# Refining a minibinder against an actinomycete NUDIX protein

The target was a NUDIX domain-containing protein from Actinomycetes, and the sequence used may represent just one domain.

Target sequence: MTEAERPKIGVGVMLLRDSAILLGRRLRAHGAGSYGWCGGHVEFGESLEEAAAREVMEESGLEVHGLSLLCVSNVREYGRHYIDIEFVADTLEGTPVVREPDRLESWAWYPLDSPPSPLFLPVQLALHSYRSGQMYNP

Starting 66-residue minibinder: SLNMSFEEAFQSIVAEVAAETGGLGVDTPEDLEEIREVMENLLKKDPDMTYEQVLEQVRGFVTNMP

Structure prediction before any mutation:
Amino acid sequence: MTEAERPKIGVGVMLLRDSAILLGRRLRAHGAGSYGWCGGHVEFGESLEEAAAREVMEESGLEVHGLSLLCVSNVREYGRHYIDIEFVADTLEGTPVVREPDRLESWAWYPLDSPPSPLFLPVQLALHSYRSGQMYNP
Amino acid sequence: SLNMSFEEAFQSIVAEVAAETGGLGVDTPEDLEEIREVMENLLKKDPDMTYEQVLEQVRGFVTNMP
């Protein structure tokens, strides 16, 4: 057995402005070609909120405040196992910039009620939670 | 089981998925290492998986589609 058999811990942040959410087209496996939002792995010693805000800054240049828990998803798919913890930001500052162009094609604001297709699975689950109020996706 | 070596299956699956995606998600050394890890995890969990079952899972991993 290897370390790869333990679940990874990820975070992500739904950035909502004027009924639109920030999404970008992913360029790398896992989920290449799907639309996702800012997120990544939790690093040793970080709180979940610290990791979430760091990933937003690293990927988009945005500063976020007031992170609220949106959902926890137990993602077990395609040979991967991921505990995914998603937040909604209360406020954000700045204009999004693609800071990792080898991993993400572009940022754009899409209407919450008609997002682009296909959605990255963790984002799909988080939007389900946002609309339903069901915070746990087993 | 795969009914071939792991490396033979890996190369064949990468080629099939690359043809389907036009290379997206399979065109960097990092993508290929991720796919190899996925295949290793699948076969450790279920050594009896067939080539077609592994291919379906890798296809989903790369594109996030069933």

The site spanned target residues R28 to A32, Y78 to R80, and P118 to L121. The starting binder met it with its second and third helices and a preceding loop. All structures and binding verdicts here were computed, and none was checked by experiment.

## 1. D27->S

Binder loop residue D27 had no stable contact with the target. Replacing it left predicted binding about the same. Serine found no partner either, and binder N64 lost its hydrogen bond to the target's L119 backbone. The starting design was retained.

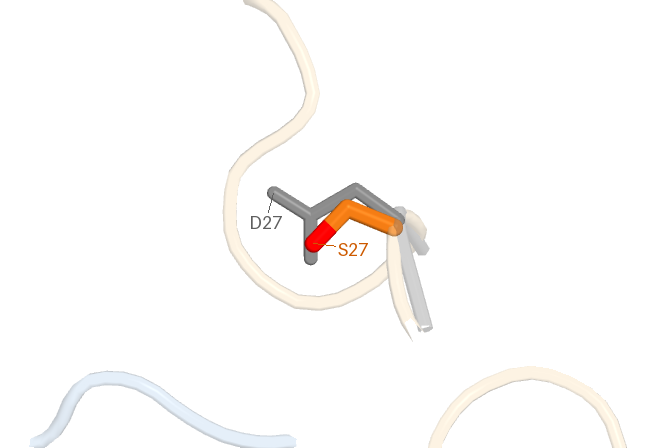
D27->S, with no target residue near enough to draw; close-ups show old side chains in gray, new ones in orange and target residues in blue. In every panel, a dashed line is a polar contact in that particular model; only those that persist from model to model count as bonds in the text.

## 2. V38->A

In the binder's second helix, V38 rested against target R80. The variant was level by the score and was not adopted. Alanine still reached R80, suggesting that a small side chain sufficed, and a new salt bridge from binder E37 to target K8 brought no net benefit.

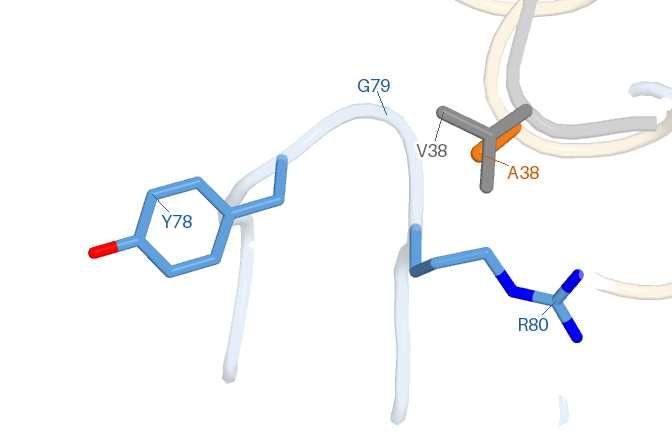
V38->A beside target Y78, G79 and R80.

## 3. T63->L + P66->R

Near the binder's C-terminus, T63 grazed target G31 and A32, while P66 grazed Y78. Predicted binding hardly moved, so neither replacement was kept. Leucine remained peripheral. Arginine formed a salt bridge with target E77, a backbone hydrogen bond to Y78 and a contact with L121, showing that extra contacts need not improve a design.

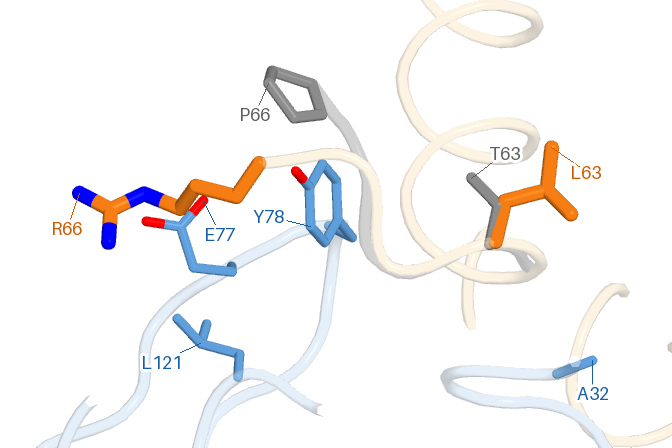
T63->L + P66->R with target A32, E77, Y78 and L121.

## 4. E34->T + G60->D

Binder E34, in the second helix, formed a salt bridge with target R80; G60, in the third, only brushed Y78. The pair made no real difference to the score and was set aside. Threonine gave up the bridge, but D60 and binder V38 and L42 now lay against target Y78, which may have compensated.

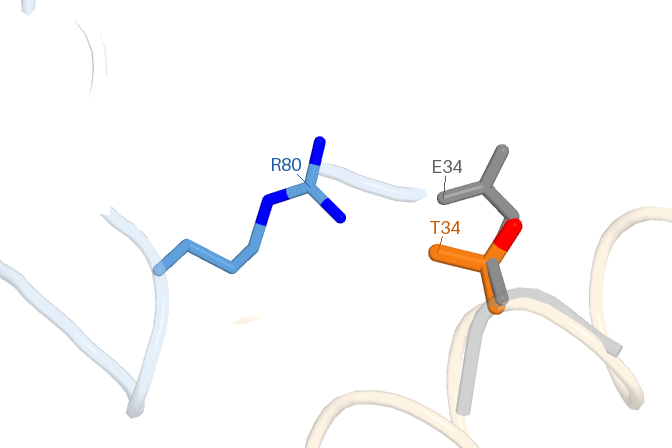
E34->T next to target R80.

## 5. F61->I

F61, in the binder's third helix, contacted target A29, H30, Y78 and R80, and shared a backbone hydrogen bond with G31. Isoleucine was predicted to diminish binding and was rejected. The variant could not be placed reliably on the target. A shorter, branched side chain probably could not span the surface covered by the flat ring.

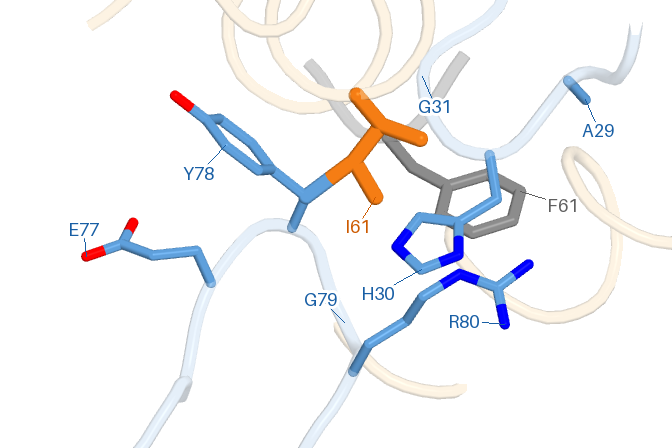
F61->I among target A29 to G31 and E77 to R80.

## 6. T28->D

The binder's loop residue T28 leaned on the target's R28. By the score, this variant was on a par with the starting design, which stayed in place. Aspartate kept the contact and added a salt bridge to that arginine. Charge pairs exposed to water often yield little, which might explain the tie.

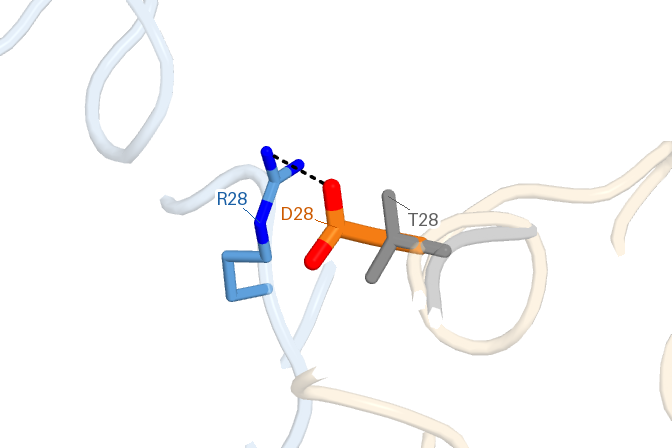
T28->D beside target R28.

## 7. Q57->F

Q57, on the binder's third helix, lightly touched target Y78 and G79. The variant was inferior by the score and was dropped. Its position on the target became uncertain, perhaps because a rigid ring fitted poorly beside this target loop.

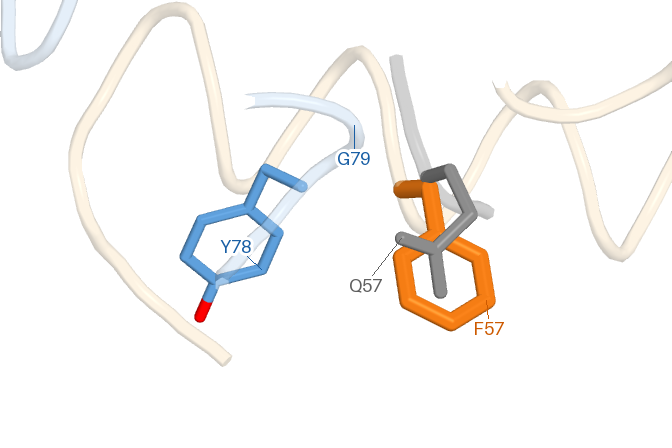
Q57->F near target Y78 and G79.

## 8. K44->Y + Q57->R

Binder K44, in the second helix, skimmed target E5, and Q57 skimmed Y78 and G79. Together the replacements were predicted to diminish binding, and both were discarded. No dependable binding arrangement emerged. Two losses involving position 57 hinted that glutamine suited it better than larger residues, although K44->Y could also have been responsible here.

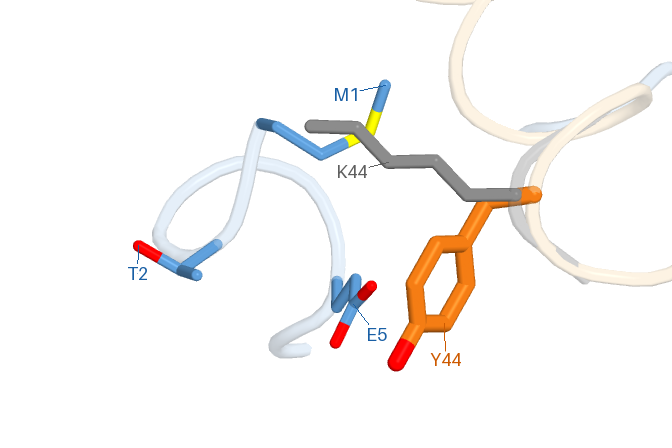
K44->Y near target M1, T2 and E5.

## 9. T63->A + N64->Y

Binder T63 made only glancing contact with target G31 and A32. Its third-helix neighbor N64 lay against target G31, F120 and L121 and hydrogen-bonded to the L119 backbone. This variant was predicted to boost binding greatly and became the best design so far.

The binder shifted on the target. Y64 packed against target Y78 and formed a backbone-to-backbone hydrogen bond with L121, while the A63 backbone bonded to target S34. Binder M65 gained contacts with target V75, Y78 and Y82, though binder T28, D31 and F61 lost contacts with target R28 or A29. Better burial of nonpolar surface plausibly drove the gain, but neither replacement was tested alone.

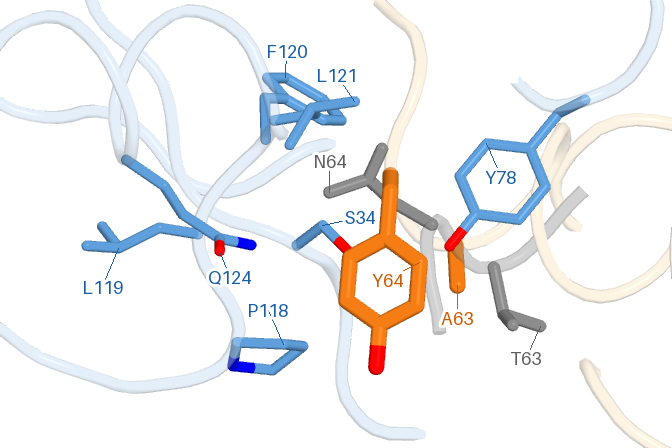
T63->A + N64->Y with target S34, Y78, P118 to L121 and Q124.

## 10. P66->I

In the shifted arrangement, the binder's terminal P66 sat against target F120 and P122. Isoleucine was plainly superior by the score and was carried forward. It packed against target R28 and hydrogen-bonded through its backbone to S34, which binder A63 released. Binder Y64 also gained target P118, while M65 lost V75. Unlike proline, isoleucine has a backbone NH and more freedom to turn, which may have helped anchor the tail.

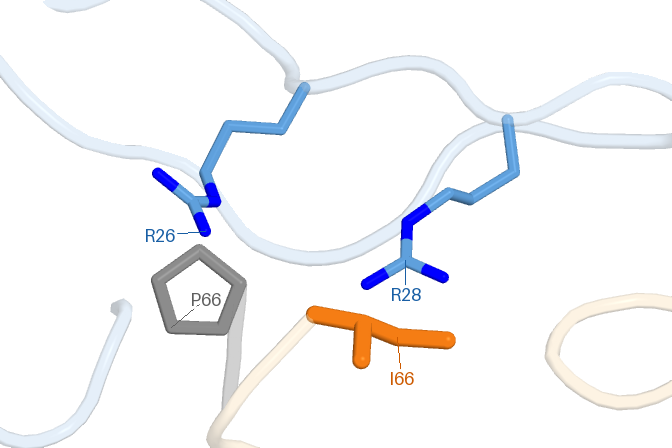
P66->I near target R26 and R28, with the old binder laid onto the new pose.

## 11. F61->M + M65->D

In the binder's third helix, F61 now contacted target R80, and M65 nestled among Y78, R80, Y82 and L121. The variant was predicted to diminish binding sharply and was rejected. The binder shifted again, with M61 reaching target A29, G31 and Y78, and D65 holding no lasting contact. A carboxylate probably suited methionine's largely nonpolar niche poorly, but losing the F61 ring may also have mattered.

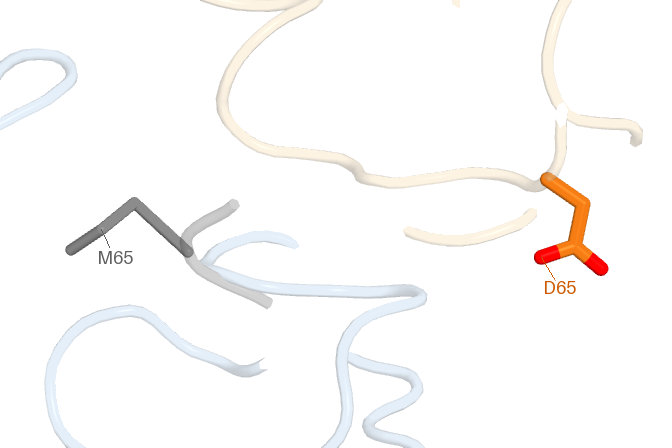
M65->D, with the old binder laid onto the new pose and no target residue near enough to draw.

## 12. D27->S + E40->A

Binder D27 now touched and hydrogen-bonded to target H30, whereas E40, in the second helix, had no steady partner. The pair was predicted to boost binding, making this the best design so far. Serine preserved both interactions with H30, and alanine stayed off the target, so the contacts did not explain the gain. D27->S had been neutral alone, but in a different pose, leaving the credit unresolved.

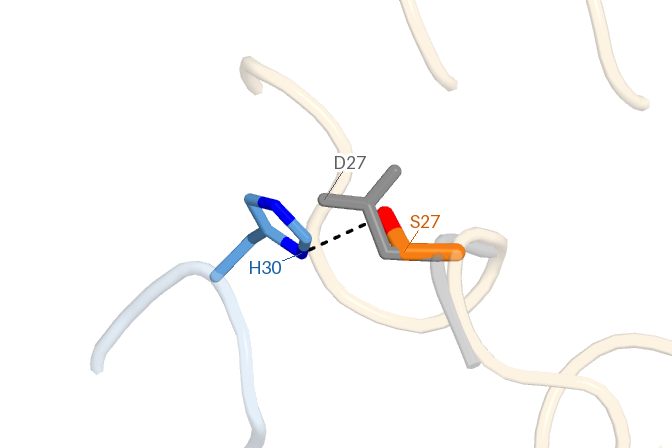
D27->S beside target H30.

## 13. V38->M

Binder V38 still lay against target R80. Methionine proved far inferior by the score and was not kept. The variant had no trustworthy placement. Since alanine had been tolerated in the starting design, a likely reading was that this position accepted small side chains but lacked room for a long one.

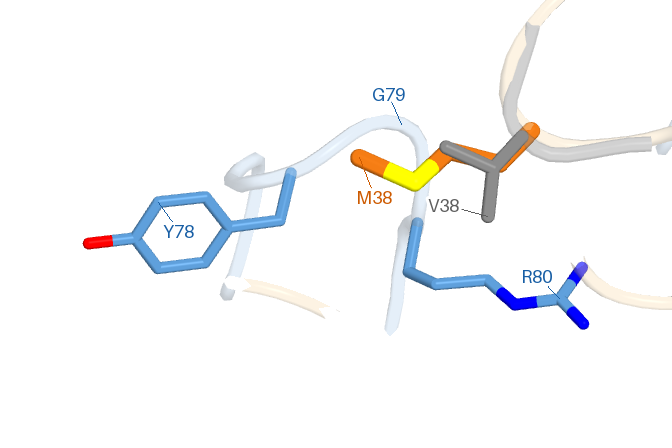
V38->M near target Y78, G79 and R80, with the variant laid onto the earlier pose.

## 14. E34->D + Y64->F

Binder E34 formed salt bridges with target R28 and R80. Y64 contacted target Y78 and P118 and bonded to the L121 backbone. These conservative replacements were predicted to diminish binding and were abandoned. All those interactions survived, leaving no obvious cause. Aspartate's shorter reach or the missing tyrosine hydroxyl might have been involved.

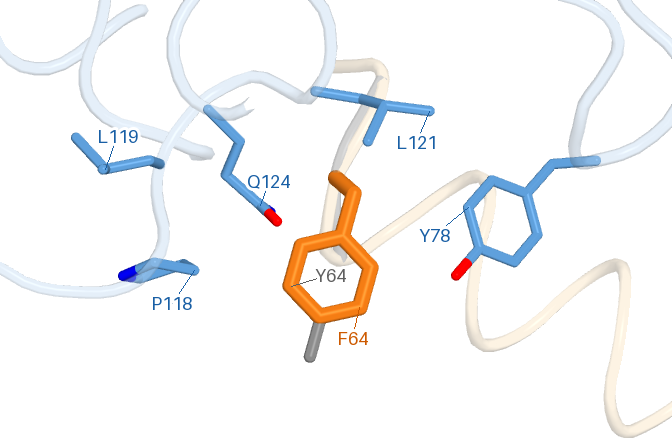
Y64->F with target Y78, P118, L119, L121 and Q124.

## 15. G60->L + Y64->K

Binder G60 lay at the edge of target Y78, while Y64 engaged Y78, P118 and L121. The score marked this variant as far inferior, and it was discarded. No convincing complex was predicted. Lysine may have substituted poorly for a ring among nonpolar neighbors, or leucine may have crowded Y78, although position 60 had earlier tolerated aspartate.

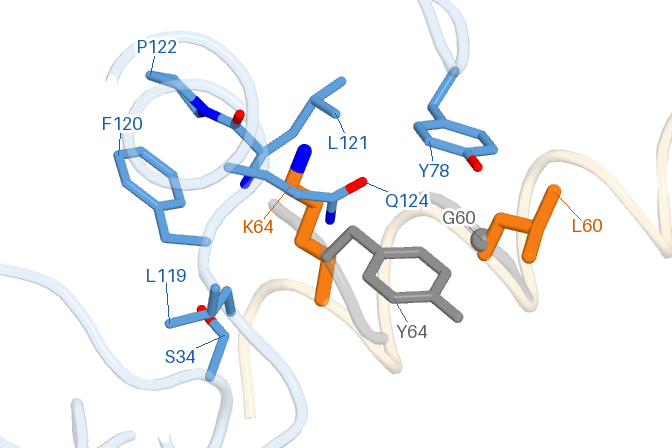
G60->L + Y64->K with target S34, Y78, L119 to P122 and Q124, the variant laid onto the earlier pose.

## 16. L42->V

L42, in the binder's second helix, covered target G79. Predicted binding was essentially unchanged, and leucine was retained. Valine only brushed target Y78 and G79, and binder V38 lost its contact with R80, suggesting some slack in this region.

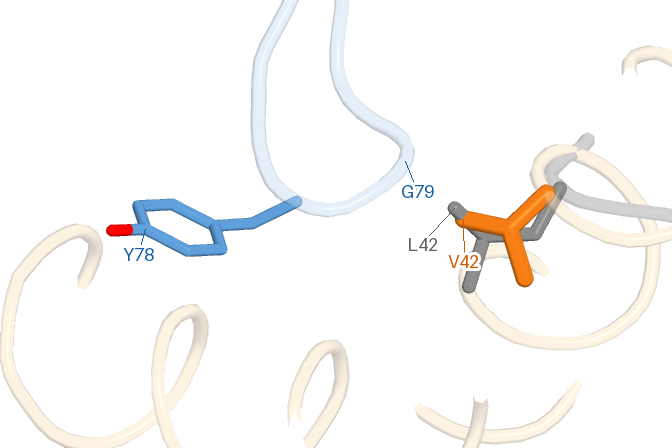
L42->V beside target Y78 and G79.

## 17. T28->I + I66->L

Binder T28 now just reached target A29, while I66 rested on target R28 and hydrogen-bonded to S34. A large drop in predicted binding ruled the pair out. The variant did not settle into a credible pose. Leucine's different branching might have disturbed the tail, or isoleucine might have disrupted the loop at position 28.

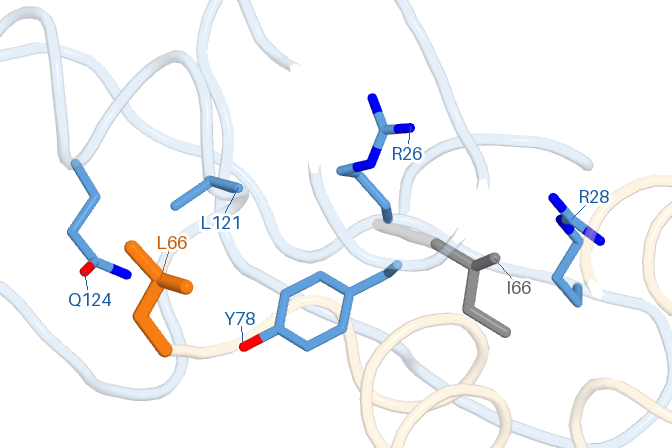
I66->L with target R26, R28, Y78, L121 and Q124, the variant laid onto the earlier pose.

## 18. F61->V + I66->Y

Binder F61 contacted target R80, and I66 held the tail against target R28 and S34. The variant was far inferior by the score and was rejected. Its placement was again unreliable. The result fitted the earlier losses on replacing F61, though a bulky terminal tyrosine could have contributed.

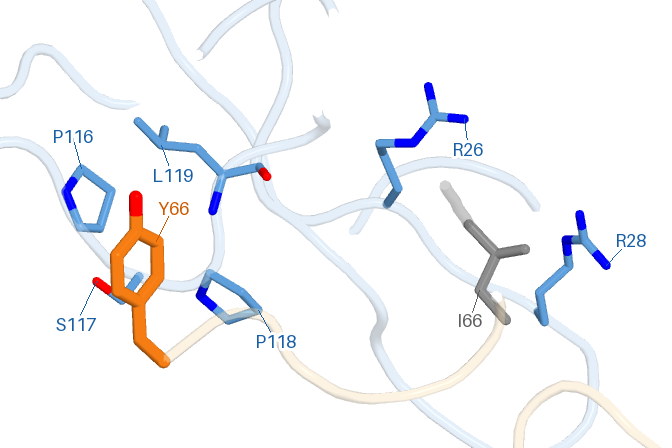
I66->Y with target R26, R28 and P116 to L119, the variant laid onto the earlier pose.

## What the predictions favored

The best design overall was variant 12, carrying D27->S + E40->A + T63->A + N64->Y + P66->I. It was far superior to the start by the score, with a confidently modelled interface.

Final sequence: SLNMSFEEAFQSIVAEVAAETGGLGVSTPEDLEEIREVMANLLKKDPDMTYEQVLEQVRGFVAYMI

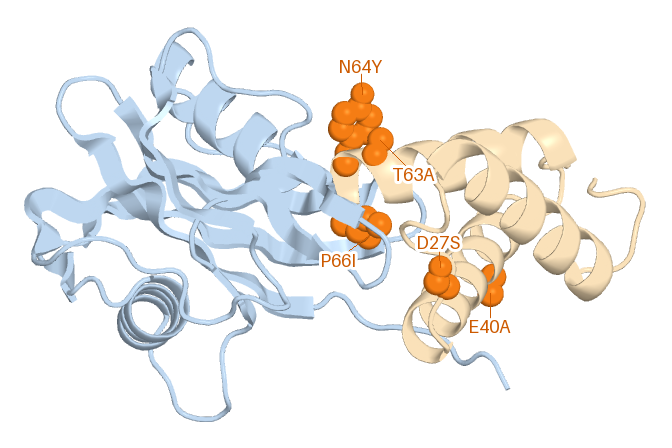
The final complex, with the target pale blue, the binder pale orange and side chains that differ from the start as orange spheres.

The predictions favored a largely nonpolar anchor at the binder's C-terminal end: tyrosine at 64 against target Y78 and P118, methionine at 65 among Y78, Y82 and L121, and isoleucine at 66 against R28. Backbone hydrogen bonds to target L121 and S34 accompanied this packing. Phenylalanine was preferred at binder position 61, beside target R80, since every variant replacing it fared worse.

Around that anchor, binder D31, E34 and E37 supplied acidic partners for target R28 and R80, L24 covered target R28, G31 and A32, and S27 hydrogen-bonded to H30. The target's Y78 to R80 stretch appeared to suit a small side chain at binder position 38 and polar residues at 41 and 57, which bonded to its backbone.

The predictions argued against extra bulk at 38 or 57 and, less certainly because those replacements came in pairs, against charge at 64 or 65 and leucine or tyrosine at 66. Added salt bridges at the rim brought no predicted gain.